# Shaping a minibinder against Cardinium RelA

A tryptophan, with its broad double ring, sits on a helix of our target, with a phenylalanine one turn away and charged residues farther along. The protein is the bifunctional (p)ppGpp synthase/hydrolase RelA from Cardinium, and the sequence here may be just one domain of it.

Target: MCYQYRDIRVVQVKLADRLHNMRTLSARKPADQQRIAKETLTFYIPWGKSHKAPPQWLAEMQRICEGIIVKQL

Starting minibinder, 84 residues: SSPEEREIEELIKIYEGGVAFLEEEGVGDQYDLDLVKMVIELIDNLLERARRLGDERLIRKLEALKRRAEELRRKIEEKIRARQ

This is the structural model for those sequences.
């Protein structure tokens, strides 16, 4: 089977889709916002870093996640 | 270990983190299903790499993680069907 996730374009498409979902997250229930932010921090950001995703995308994801997590403190 | 083996080990930690997150925090929605399906594909990618290297330790780790992820996918799919 071919390694589709070795193609940087596939990684970028998946991360761009995730970032778009993060930008529109305010329409979801607060508990869903918290869970999705934790999922992004736990998986998508480290995965994007390991595949050299655009740093500005990772930084925006991080900022959105931190804003959501801080609200619960 | 080689640089490639070290890279595979680091990716295993990330993928295991995703599986553990879904086991502990998941609610069985479409977001959870999308993630677990992606992680299974990523594990298969690493299996092919580990097999080319002949690294039996990494192969066994990846096979165990894949079984864990596939069971999780089945549970998520059941929850989605139950809501429909």
């Amino acid at each position: 089977m071919c390694y589709q996730y070795r193609d940087i374009r596939v990684v970028q498409v998946k991360l761009a889709d995730r970032l778009h979902n993060m930008r529109t997250l305010s329409a979801r229930k607060p508990a869903d916002q918290q869970r999705i932010a934790k999922e992004t921090l736990t998986f998508y950001i480290p995965w994007g870093k390991s595949h050299k995703a655009p740093p500005q995308w990772l930084a925006e994801m991080q900022r959105i996640c931190e804003g959501i997590i801080v609200k619960q403190l | 270990s080689s640089p490639e083996e070290r890279e595979i080990e680091e990716l295993i930690k990330i993928y295991e983190g995703g599986v553990a997150f879904l086991e502990e925090e998941g609610v069985g929605d479409q977001y959870d299903l999308d993630l677990v399906k992606m992680v299974i594909e990523l594990i298969d990618n690493l299996l092919e790499r580990a097999r080319r290297l002949g690294d039996e330790r990494l192969i066994r780790k990846l096979e165990a993680l894949k079984r864990r992820a596939e069971e999780l996918r089945r549970k998520i799919e059941e929850k989605i069907r139950a809501r429909q």

Every structure and outcome below is computed, not measured. Each step makes one or two swaps in the incumbent, the best design so far, and is compared with it.

## Step 1: E25Q

Q: What happens when an acid on the binder's first helix becomes an amide?

A: E25Q is predicted to bind far worse. Glu25 only grazes the target's Arg35 and Lys38, yet with glutamine the complex has no reliable placement. Attraction to those positive residues may matter, though such light contact hardly explains so large a loss.

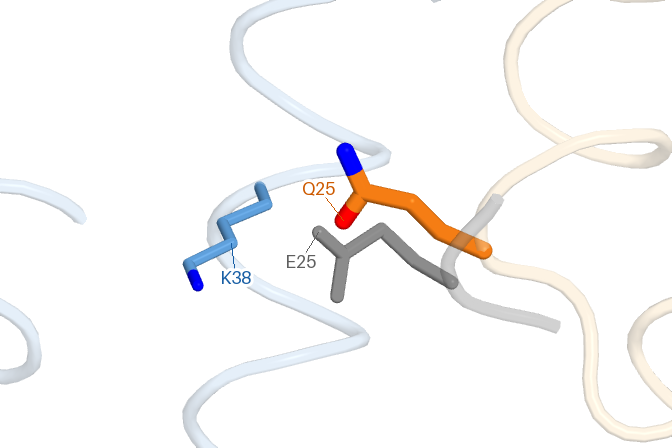
E25Q beside the target's Lys38, with the old side chain gray, the new one orange and target residues blue. Throughout, dashed lines are the polar contacts of just the one model drawn; some don't hold up in repeat predictions, and the text doesn't count them.

## Step 2: D32W+E41F

Q: How do two aromatics fare in place of acids on the second helix?

A: D32W+E41F brings a large predicted loss. Asp32 has a salt bridge to the target's Arg35, and Glu41 hydrogen-bonds to its Tyr5. The new rings cannot reproduce those bonds, and the model finds no convincing arrangement. Either swap could be responsible.

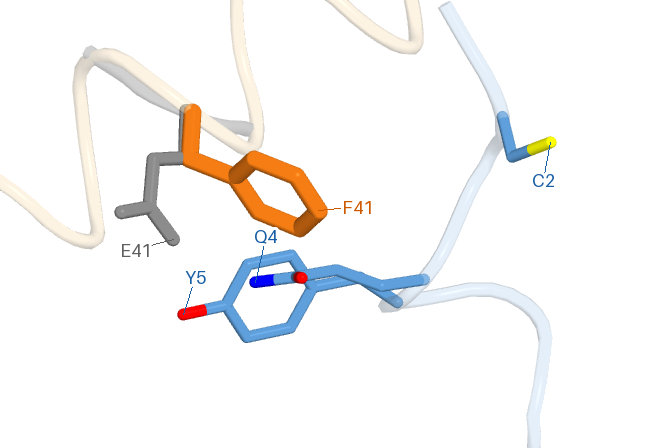
E41F near the target's Cys2, Gln4 and Tyr5, with the variant laid onto the earlier design's pose.

## Step 3: N45Y

Q: What about a tyrosine farther along that helix?

A: N45Y is expected to reduce affinity sharply. Asn45 brushes the target's Tyr3, Gln4 and Tyr5, while the variant cannot be placed with confidence. The ring may be too bulky here.

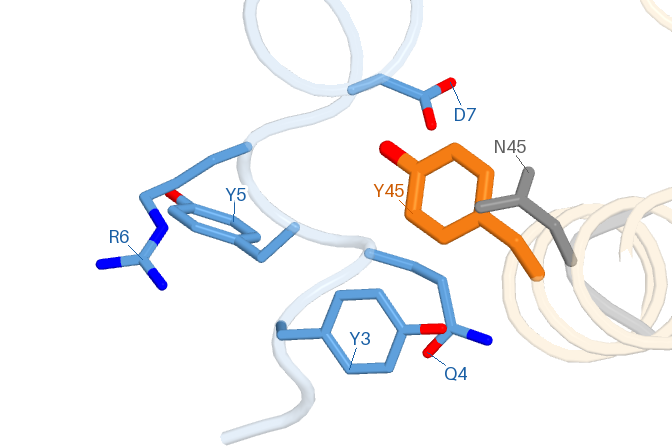
N45Y alongside the target's Tyr3 through Asp7.

## Step 4: G17A

Q: Does one methyl group in the first helix make a difference?

A: G17A is predicted to bind better and becomes the incumbent. Like the glycine, Ala17 only skims the target's Thr42. Elsewhere, binder Leu42 loses contact with target Phe43, and binder Arg49 is no longer close to the like-charged target Arg6. That relief may help, as may alanine's greater helix propensity.

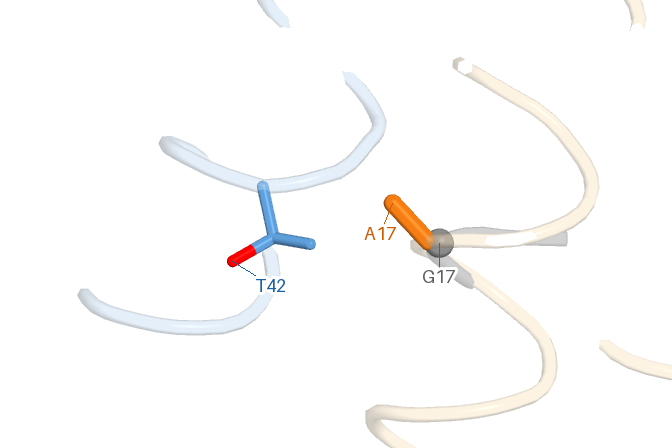
G17A next to the target's Thr42.

## Step 5: V27I+Y31E

Q: What comes of changing the loop and the second helix together?

A: V27I+Y31E is computed to be favorable, and both swaps carry forward. Ile27 rests against the target's Arg35, as valine did, while Glu31 turns a hydrogen bond with target Arg28 into a salt bridge. The gain comes despite binder Asp32 losing its bridge to Arg35, and binder Leu35 and Met38 leaving target Tyr44. Neither swap can be credited alone.

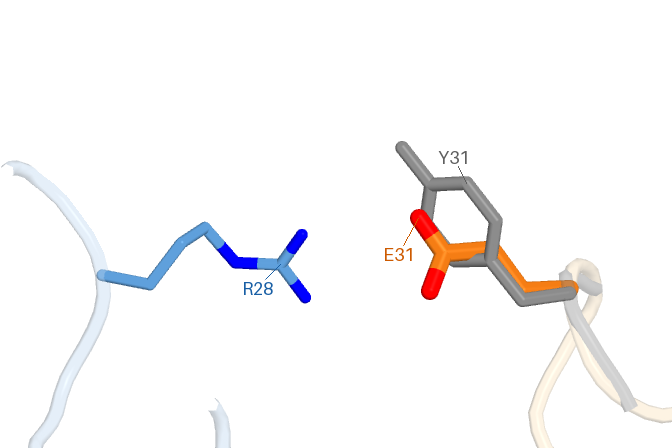
Y31E with the target's Arg28.

## Step 6: I14Y+L42V

Q: What if one hydrophobic residue grows while another shrinks?

A: I14Y+L42V is predicted to bind much worse. In the incumbent, Ile14 nestles against the target's Phe43, Pro46 and Trp47, and Leu42 also meets Trp47. The variant has no dependable pose. Tyrosine may crowd this patch or valine may fall short of it.

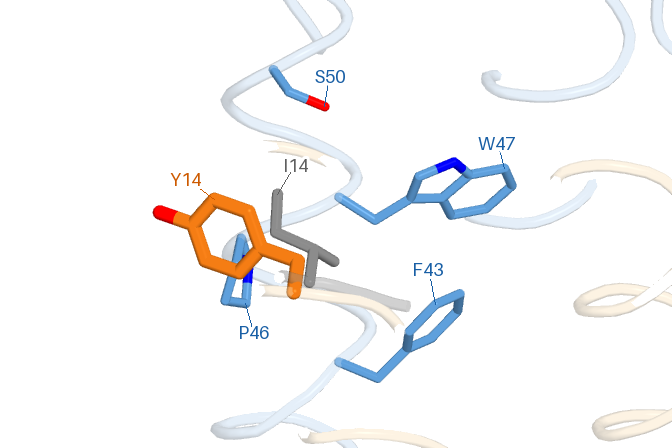
I14Y near the target's Phe43, Pro46, Trp47 and Ser50, with the variant laid onto the earlier design's pose.

## Step 7: Y15D

Q: How does an acid do in place of a first-helix tyrosine?

A: Y15D is computed to be strongly unfavorable. Tyr15 lies against the target's Phe43 and Trp47, and with aspartate the binder's placement becomes uncertain. A short, charged side chain is probably a poor partner for these rings.

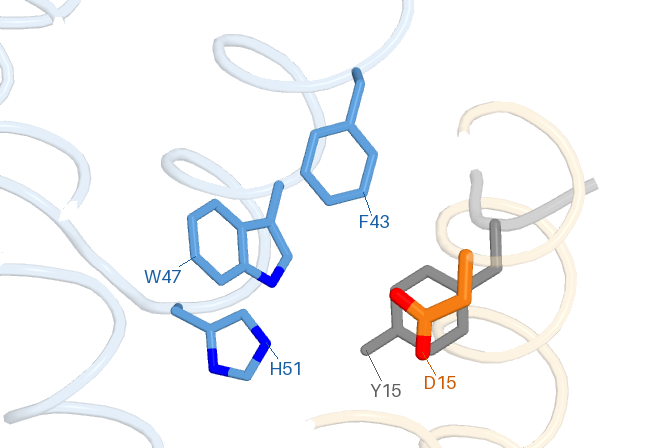
Y15D by the target's Phe43, Trp47 and His51.

## Step 8: R49L

Q: What follows from trading a second-helix arginine for leucine?

A: R49L leaves predicted binding about the same, so the incumbent stays. Arg49 has no steady partner at this stage, and leucine just reaches the target's Gln4. Binder Asn45 gains a hydrogen bond to target Asp7, without evident benefit.

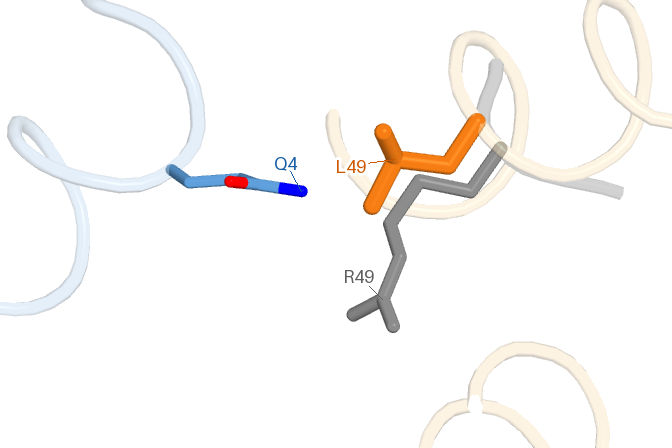
R49L near the target's Gln4.

## Step 9: L11Y

Q: How does a larger side chain fare early in the first helix?

A: L11Y gives a predicted loss. Tyrosine presses against the target's Ser50 and His51, which leucine only grazes, and binder Asn45 again bonds to target Asp7. However, binder Tyr15 loses contact with target Trp47, so the added bulk may disturb more useful packing nearby.

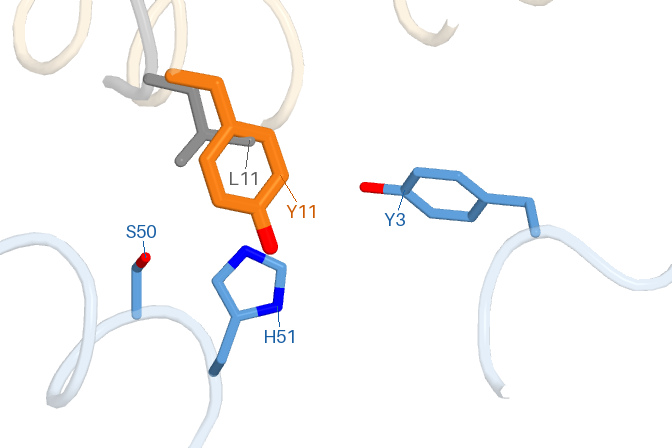
L11Y with the target's Tyr3, Ser50 and His51.

## Step 10: I27L

Q: Does side-chain branching matter in the loop?

A: I27L is computed to be about neutral and is not kept. Both isomers lean on the target's Arg35, whose long hydrocarbon stem can plausibly accommodate either shape.

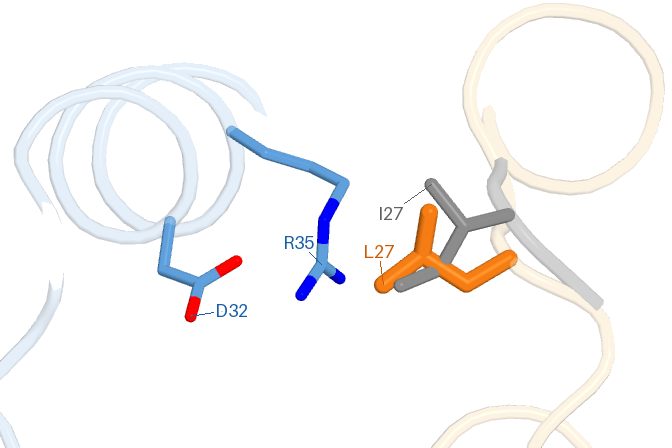
I27L beside the target's Asp32 and Arg35.

## Step 11: Y15F

Q: What does removing a tyrosine hydroxyl do?

A: Y15F makes no real difference to predicted affinity, and tyrosine stays. Phenylalanine keeps the contacts with the target's Phe43 and Trp47. Together with the aspartate result, this suggests that the ring does the work.

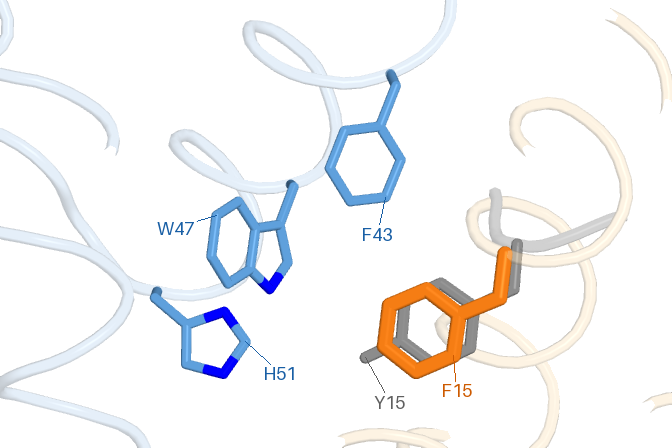
Y15F by the target's Phe43, Trp47 and His51.

## Step 12: I27W

Q: And a tryptophan in the loop?

A: I27W is expected to reduce affinity. The ring keeps contact with target Arg35 and reaches target Asp32, while the binder's own Asp32 regains its salt bridge to Arg35. These additions do not explain the loss, though the loop may suit a smaller side chain.

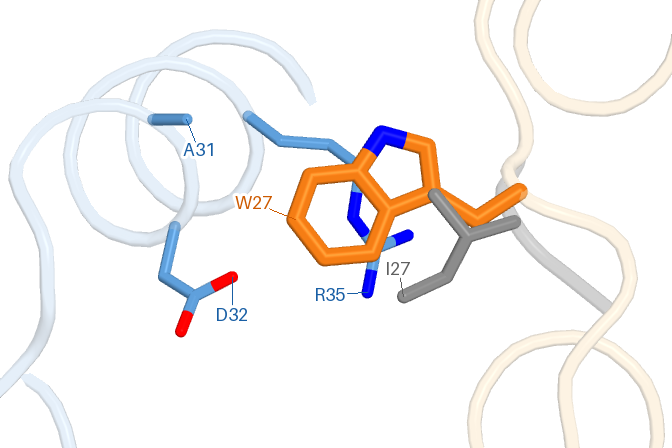
I27W among the target's Ala31, Asp32 and Arg35.

## Step 13: I14T

Q: Can threonine stand in for a similarly branched isoleucine?

A: I14T produces a steep predicted loss. Threonine still touches the target's Phe43, Pro46 and Trp47, and binder Asn45 gains its bond to target Asp7. The likely problem is the quality of the contact: threonine offers less nonpolar surface and brings a hydroxyl into a greasy patch.

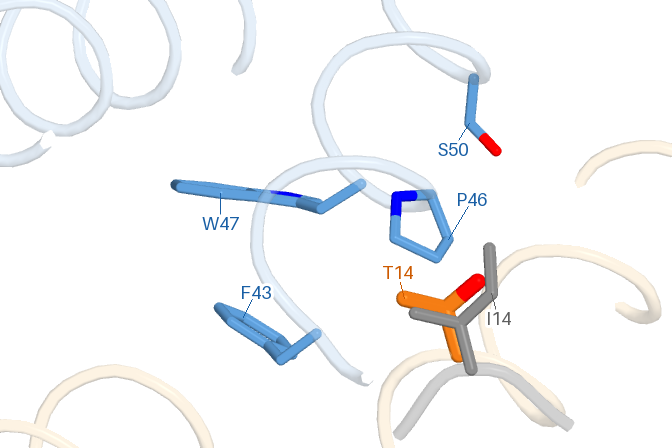
I14T against the target's Phe43, Pro46, Trp47 and Ser50.

## Step 14: E25D+E31D

Q: What happens when two glutamates are each shortened by a carbon?

A: With E25D+E31D, predicted binding is essentially unchanged, and the pair is set aside. Asp25 forms a salt bridge with the target's Lys38, where Glu25 only brushed Arg35. Meanwhile, position 31 loses its bridge to target Arg28, and binder Tyr15 slips off target Trp47. The effects may cancel.

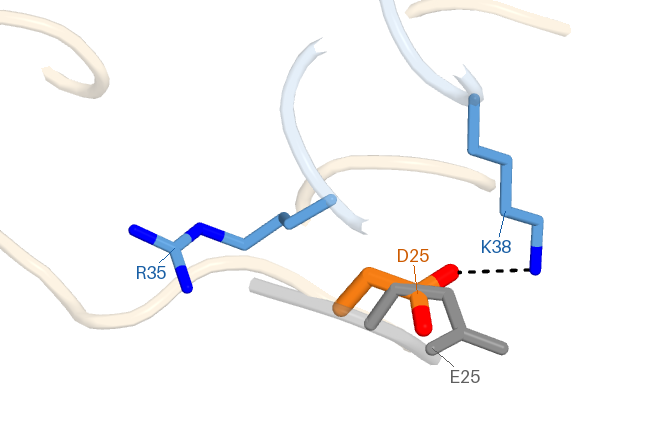
E25D with the target's Arg35 and Lys38.

## Step 15: I14Q+R49N

Q: How does the design respond to an amide on each helix?

A: I14Q+R49N is predicted to bind far worse, with no trustworthy pose. Ile14 covers the target's Phe43, Pro46 and Trp47, whereas Arg49 has no steady contact to lose. That makes the polar glutamine the likelier cause, although this pair does not isolate it.

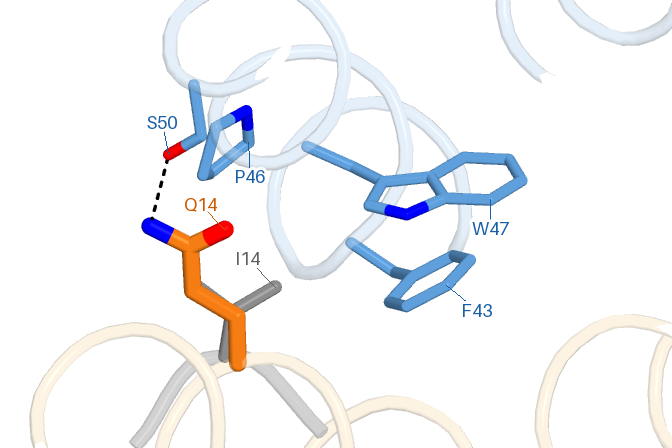
I14Q near the target's Phe43, Pro46, Trp47 and Ser50.

## Step 16: R49F

Q: What does an aromatic ring do at binder position 49?

A: R49F yields neither a predicted gain nor a loss, so arginine remains. Phenylalanine settles against the target's Cys2, but this contact near the chain's end seems to add little.

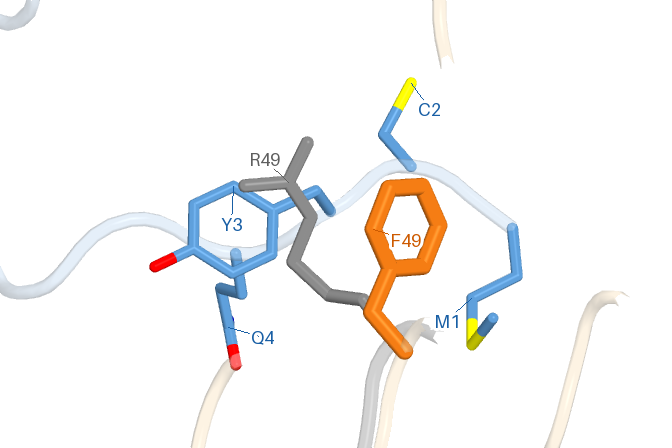
R49F beside the target's Met1, Cys2, Tyr3 and Gln4.

## Step 17: L22K

Q: What if a leucine on the first helix becomes a lysine?

A: L22K is expected to enhance affinity and becomes the incumbent. Leucine merely skims the target's Glu39, whereas lysine forms a salt bridge with it, and binder Asp32 no longer sits close to that like charge. Binder Tyr15 gains a hydrogen bond to target Trp47, binder Leu35 shifts from Glu39 to Trp47, and binder Glu25 settles against target Arg35. Better charge matching plausibly drives the gain, even though binder Glu31 loses its bridge to target Arg28.

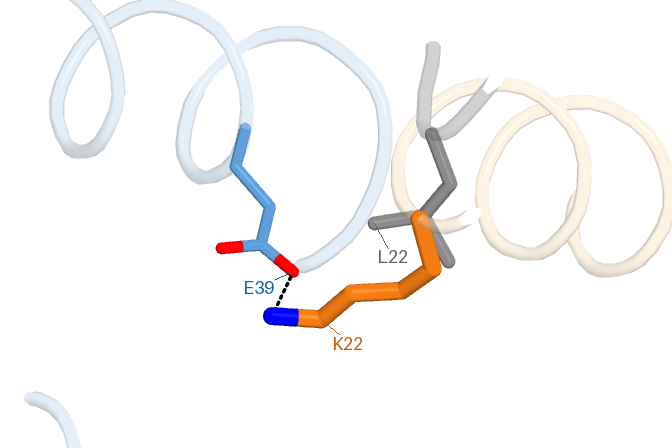
L22K with the target's Glu39.

## The resulting design

The best design overall carries G17A+L22K+V27I+Y31E. It is predicted to bind far better than the start, with a confidently modelled interface.

Final sequence: SSPEEREIEELIKIYEAGVAFKEEEGIGDQEDLDLVKMVIELIDNLLERARRLGDERLIRKLEALKRRAEELRRKIEEKIRARQ

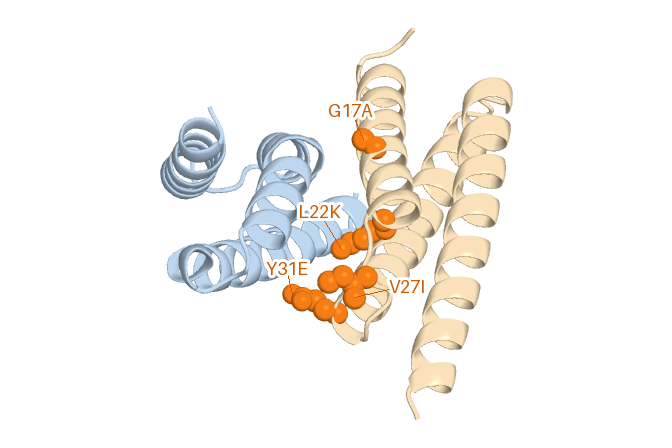
The final complex, with the target pale blue, the binder pale orange and side chains that differ from the start as orange spheres.

## What this target wants

The predictions favor nonpolar cover for the target's Phe43, Pro46 and Trp47. That means isoleucine at binder position 14 and an aromatic ring at 15, with Leu35, Met38 and Leu42 also gathering around Trp47 in the final model.

On the charged flank, they favor lysine at binder position 22, facing target Glu39, and an acid at 25, near target Arg35 and Lys38. Binder Phe21 lies across all three. Isoleucine or leucine suits loop position 27, and alanine is preferred to glycine at 17.

At the other end, binder Asn45 and Glu48 hydrogen-bond to target Asp7 and Tyr3 respectively, though Glu48 is untested. Binder position 49 accepts arginine, leucine or phenylalanine about equally.

The predictions argue against threonine, and probably other polar residues, at binder position 14, aspartate at 15, glutamine at 25, and large rings at 11, 27 or 45. Extra contact alone is a poor guide here: the favored side chains are those that match their patch in size and chemistry.